# Side-chain requirements of a minibinder for a PadR domain

A binder for this site on the PadR N-terminal domain, from a Bacillota transcription regulator, must cover exposed tyrosines while accommodating nearby charges of both signs. The starting design, an 81-residue minibinder, approached it with two helices. All structures and binding effects here are computed estimates, still to be confirmed by experiment.

Target sequence: MIGGSTNLLVLTLLQEQDRYGYEMIKELESRSDRTFLFKEGTLYPVLHKLENNGLVTSYMAKGETGKERKYYKITGKGQKQLAEEKQTWETFSVSVNKVIGGNAHAFS

Starting binder: GSEEQAKYLKRVEENFALGDTFGEIMKAKGASEDVRELIMDFFETTSLLRDEAEKENFEKAKKYSDQLDKLGEKIEKLLNQ

Each variant was made from the current lead and compared with it. Residues belong to the binder unless marked as the target's.

## Arginine in place of Glu33, lysine in place of Arg36

Predicted binding was essentially unchanged, and the starting design remained the lead. On the second helix, Arg33 gave up the hydrogen bond to target Tyr22. Lys36 still lay against that ring but lost the salt bridges to target Glu29 and Glu40, suggesting that these polar contacts were dispensable.

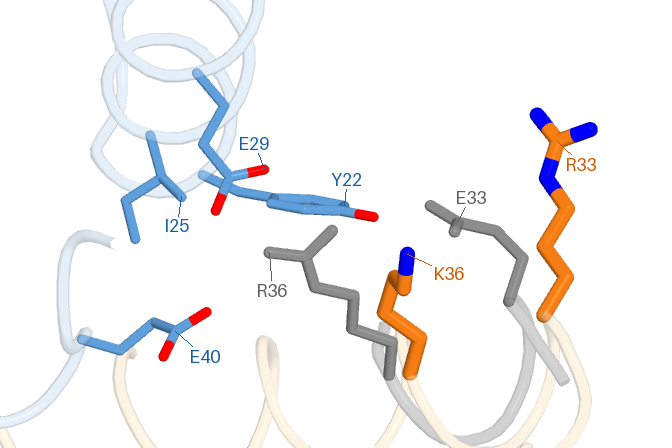
Arg33 and Lys36 near target Tyr22, Glu29 and Glu40, with old side chains gray, new ones orange and target residues blue. The close-ups each come from a single predicted structure, whose polar contacts are dashed; only those that persist from model to model count as bonds in the text.

## Glutamate in place of Asp20, arginine in place of Met40

This variant was a poorer predicted binder. Glu20, on the first helix, gained contact with target Lys39 and Gly41. Met40 had nestled among target Tyr22, Ile25, Glu40 and Tyr44, whereas arginine engaged only Tyr22. A charge probably suited this partly nonpolar patch badly.

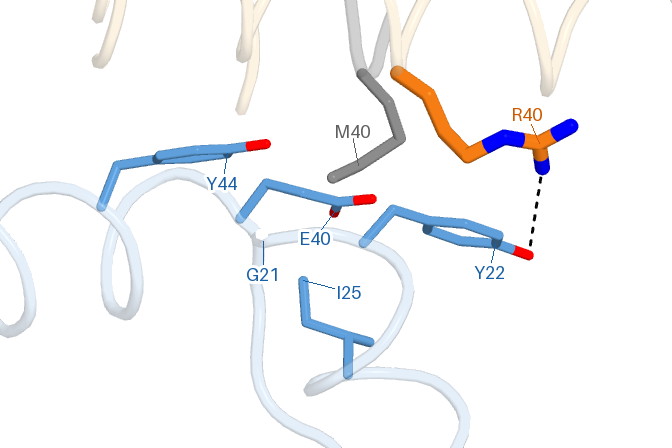
Arginine in place of Met40, with target Tyr22, Ile25, Glu40 and Tyr44.

## Serine in place of Asp20, lysine in place of Glu24

The pair made no appreciable difference to predicted binding and was not kept. Position 20 remained marginal, and reversing the charge at 24 removed the salt bridge to target Lys39. New contacts from Phe16 to target Gly41 and Pro45 may have compensated.

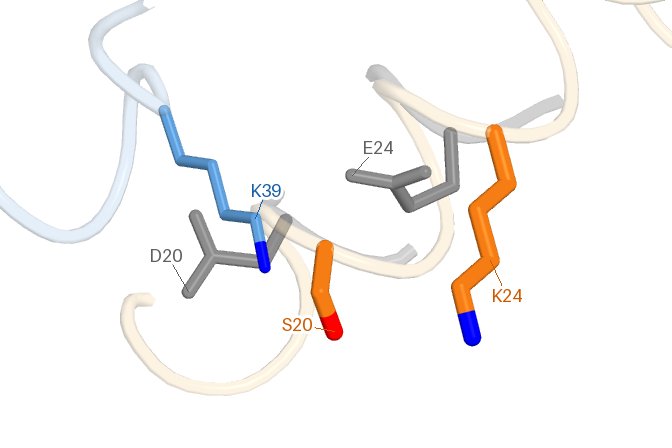
Ser20 and Lys24 near target Lys39, with the old binder laid onto the new pose.

## Histidine in place of Phe43, glutamate in place of Asp51

A much weaker binder was expected, and no reliable pose emerged. Phe43 had covered target Glu40, Gly41 and Tyr44, while Asp51 had paired with target Lys70. Polar histidine may be a poor cover for that surface, although its effect was not isolated.

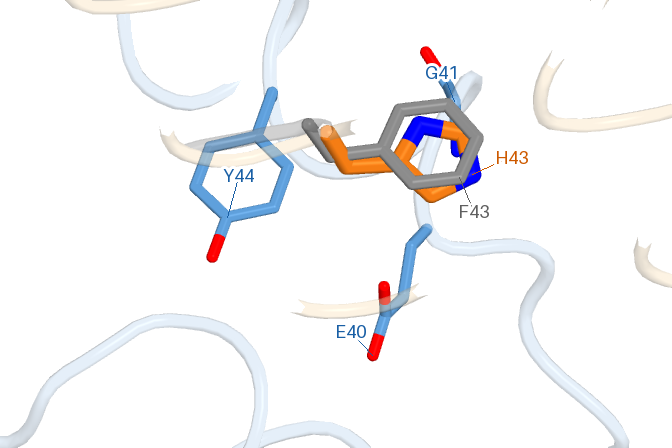
Histidine in place of Phe43, with target Glu40, Gly41 and Tyr44.

## Alanine in place of Arg36, glutamate in place of Asp41

These mutations gave a poorer predicted binder. Alanine lost arginine's salt bridges and only grazed target Tyr22, which lysine had still covered. Glu41 kept the salt bridge to target Lys67 but lost that to Arg69. Either change could have contributed.

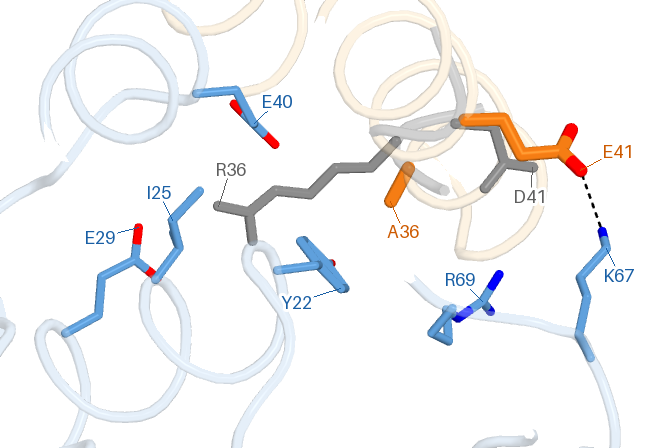
Ala36 and Glu41 with target Tyr22, Glu29, Glu40, Lys67 and Arg69.

## Alanine in place of Asp20, tryptophan in place of Glu44

The result was a far poorer predicted binder that could not be placed with confidence. Asp20 had made little contact, but Glu44 had rested against target Arg69 and Lys70 and hydrogen-bonded to the latter's backbone. A bulky, uncharged ring probably fitted this basic strand badly.

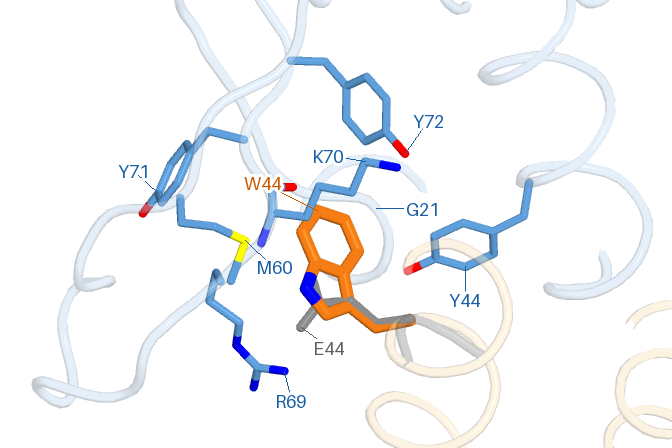
Tryptophan in place of Glu44 near target Arg69 and Lys70, with the variant laid onto the earlier design's pose.

## Threonine in place of Glu44, isoleucine in place of Asp51

This variant was expected to be a much weaker binder, with an uncertain binding geometry. Both mutations removed acids facing target Lys70, plausibly leaving that basic region without enough complementary charge.

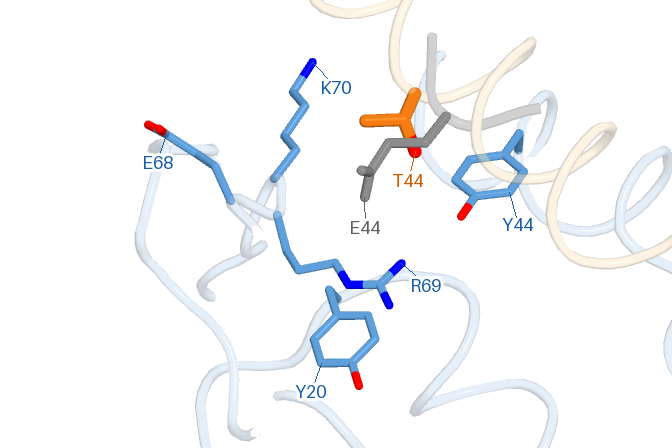
Threonine in place of Glu44, with target Tyr44, Arg69 and Lys70.

## Asparagine in place of Asp51, aspartate in place of Glu54

A poorer predicted binder resulted. Neutral Asn51 relieved a likely repulsion from target Glu51 but sacrificed the salt bridge to target Lys70. The shorter Asp54 lost the hydrogen bond to target His48, so both charge and reach may have mattered.

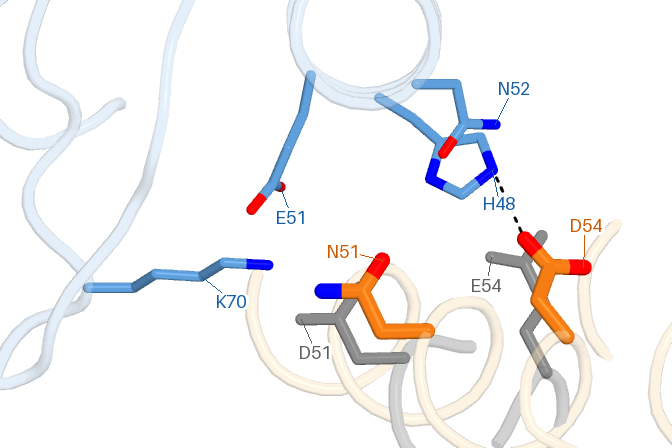
Asn51 and Asp54 with target His48, Glu51 and Lys70.

## Methionine in place of Glu44, glutamate in place of Asp51

The variant was expected to be a weaker binder. Glu51 preserved the salt bridge to target Lys70. Met44 lay against target Tyr44 and Lys70 but lost the backbone hydrogen bond and the contact with target Arg69. Nonpolar packing apparently could not replace them, though the longer acid at 51 may also have been costly.

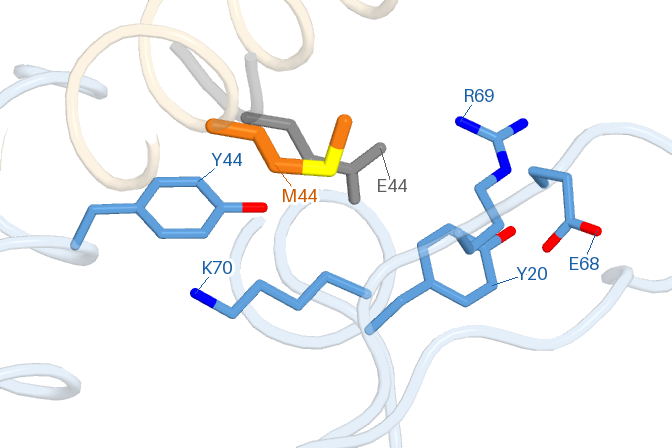
Methionine in place of Glu44, with target Tyr44, Arg69 and Lys70.

## Leucine in place of Gly23, aspartate in place of Ser47

This variant was a better predicted binder and became the current lead. Leu23 reached target Glu40, where glycine had made no lasting contact. Asp47 turned serine's hydrogen bond with target Lys70 into a salt bridge, hydrogen-bonded to target Tyr72 and touched target Tyr44. Added packing and charge pairing could each explain the gain.

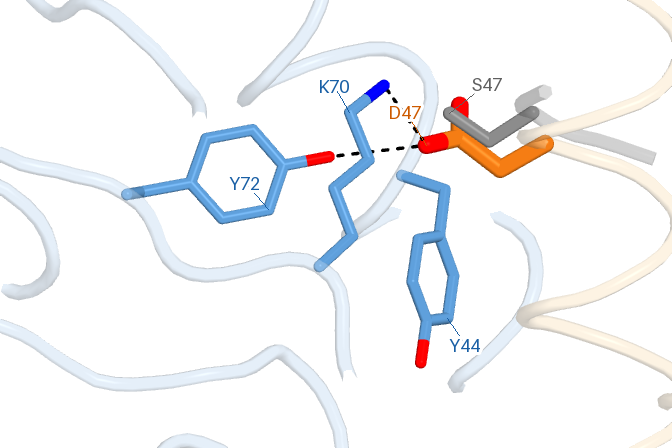
Aspartate in place of Ser47, with target Tyr44, Lys70 and Tyr72.

## Glutamine in place of Phe16, glutamate in place of Met40

Against the new lead, this was a poorer predicted binder. Gln16 largely lost the phenyl ring's packing on target Gly41, Tyr44 and Pro45. The glutamate at 40 kept methionine's contacts but placed a negative charge beside the target's own Glu40, probably causing repulsion.

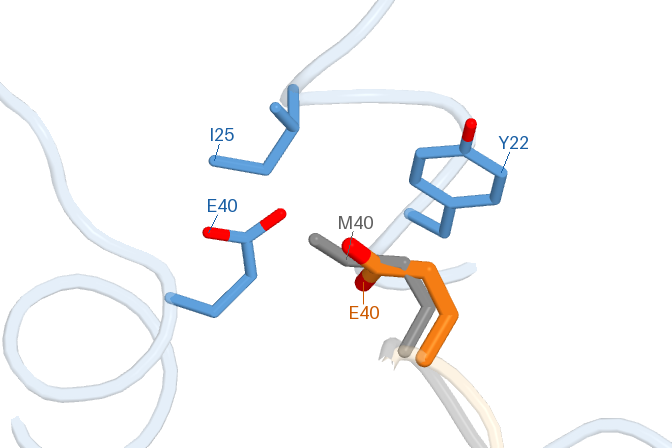
Glutamate in place of Met40, with target Tyr22, Ile25 and Glu40.

## Arginine in place of Lys27, phenylalanine in place of Met40

These mutations were expected to give a stronger binder and were carried forward into the current lead. Unlike lysine, Arg27 formed a salt bridge with target Glu40, which Arg36 relinquished. Phe40 retained target Tyr22 and Glu40 and also reached Ile25. An uncharged ring plausibly filled this patch better, but the credit could not be divided.

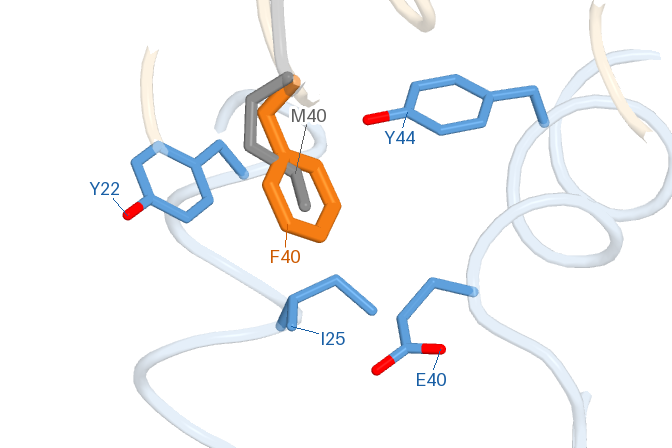
Phenylalanine in place of Met40, with target Tyr22, Ile25, Glu40 and Tyr44.

## Leucine in place of both Phe43 and Arg50

The variant was a comparable predicted binder, and the lead stood. Leu43 lost target Glu40 but still covered target Gly41 and Tyr44, suggesting that an aliphatic group could serve there. Leu50 stayed against target His48 without arginine's hydrogen bonds to it and to the target Tyr44 backbone.

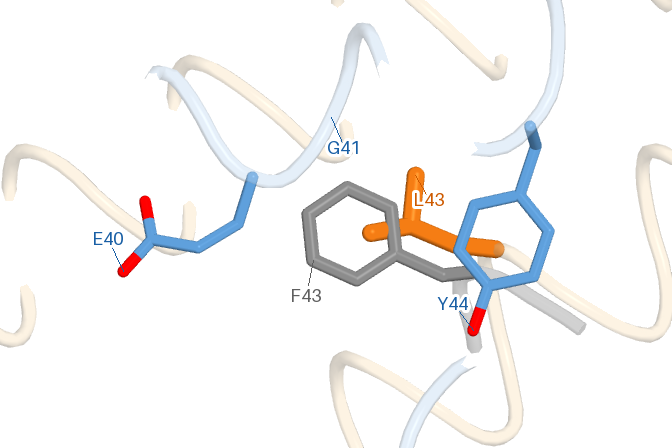
Leucine in place of Phe43, with target Glu40, Gly41 and Tyr44.

## Leucine in place of Arg36, glutamine in place of Arg50

A far poorer predicted binder resulted. Leu36 lost both target Tyr22 and the salt bridge to target Glu29, while Gln50 touched target His48 without arginine's hydrogen bonds. Together with the lysine and alanine variants, this suggested that position 36 needed a long, basic side chain.

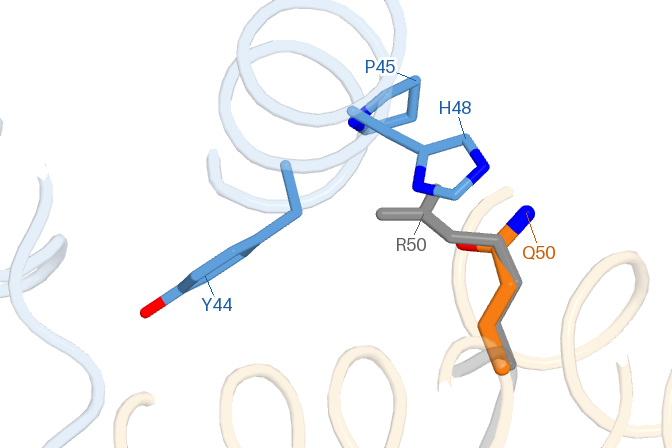
Glutamine in place of Arg50, with target Tyr44, Pro45 and His48.

## Leucine in place of Arg50, arginine in place of the binder's Lys70

This combination was expected to be a much weaker binder. Leu50 again lacked the hydrogen bonds, and the first helix lost salt bridges to target Lys39 and Glu40. Position 70, on the third helix, made no steady contact before or after, so the size of the drop was not readily explained.

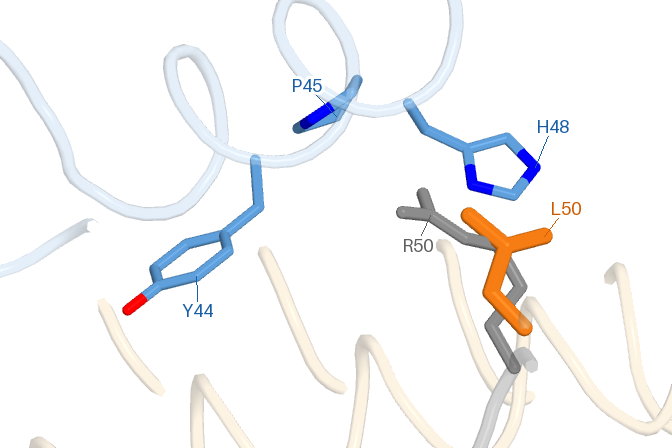
Leucine in place of Arg50, with target Tyr44, Pro45 and His48.

## Valine in place of Leu9, leucine in place of Arg50

The variant was a poorer predicted binder. Position 9 stayed clear of the target, and Leu50 kept only its packing on target His48. The lost hydrogen bonds may have contributed, but the effect of Leu50 varied with its companion mutation.

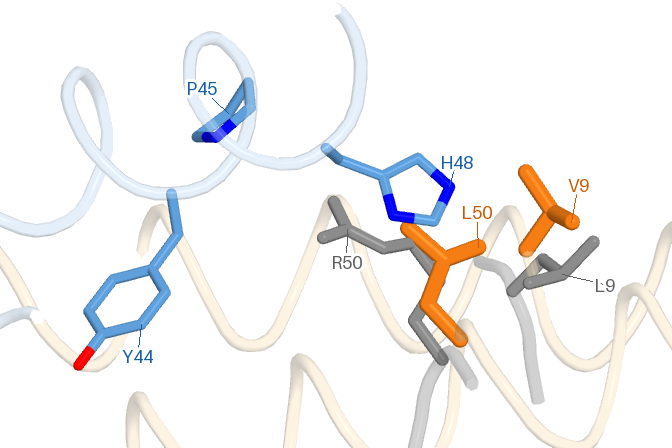
Val9 and Leu50, with target Tyr44, Pro45 and His48.

## The final design and what the target favors

The best design carried Leu23, Arg27, Phe40 and Asp47. It was a far better predicted binder than the start, with a confidently modelled interface.

Final binder: GSEEQAKYLKRVEENFALGDTFLEIMRAKGASEDVRELIFDFFETTDLLRDEAEKENFEKAKKYSDQLDKLGEKIEKLLNQ

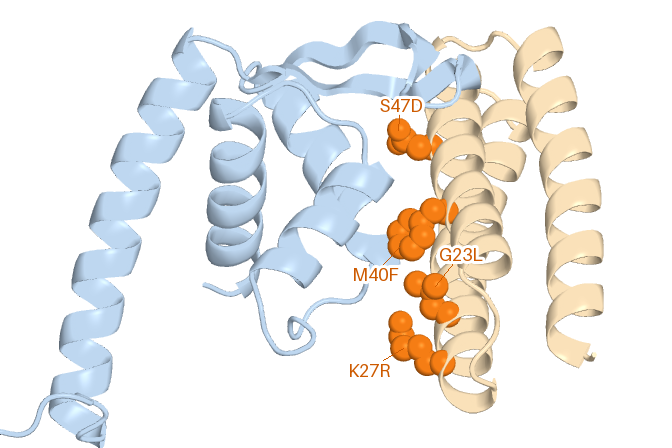
The final complex, with the target pale blue, the binder pale orange and the changed side chains as orange spheres.

Because mutations came in pairs, preferences at single positions remain inferences. The predictions favor a nonpolar center: phenylalanine at 40 against target Tyr22 and Ile25, phenylalanine or leucine at 43 and phenylalanine at 16 over target Tyr44, and leucine at 23 beside target Glu40.

Around it, they favor Asp41, Glu44, Asp47 and Asp51 facing the target's basic stretch of Lys67, Arg69 and Lys70. Long basic side chains suit 27 and 36, near target Glu40 and Glu29, while Arg50 and Glu54 supply hydrogen bonds to target His48. The predictions argue against a charge at 40, polar replacements at 16 or 43, alanine or leucine at 36, and removing the acid at 44 or 51.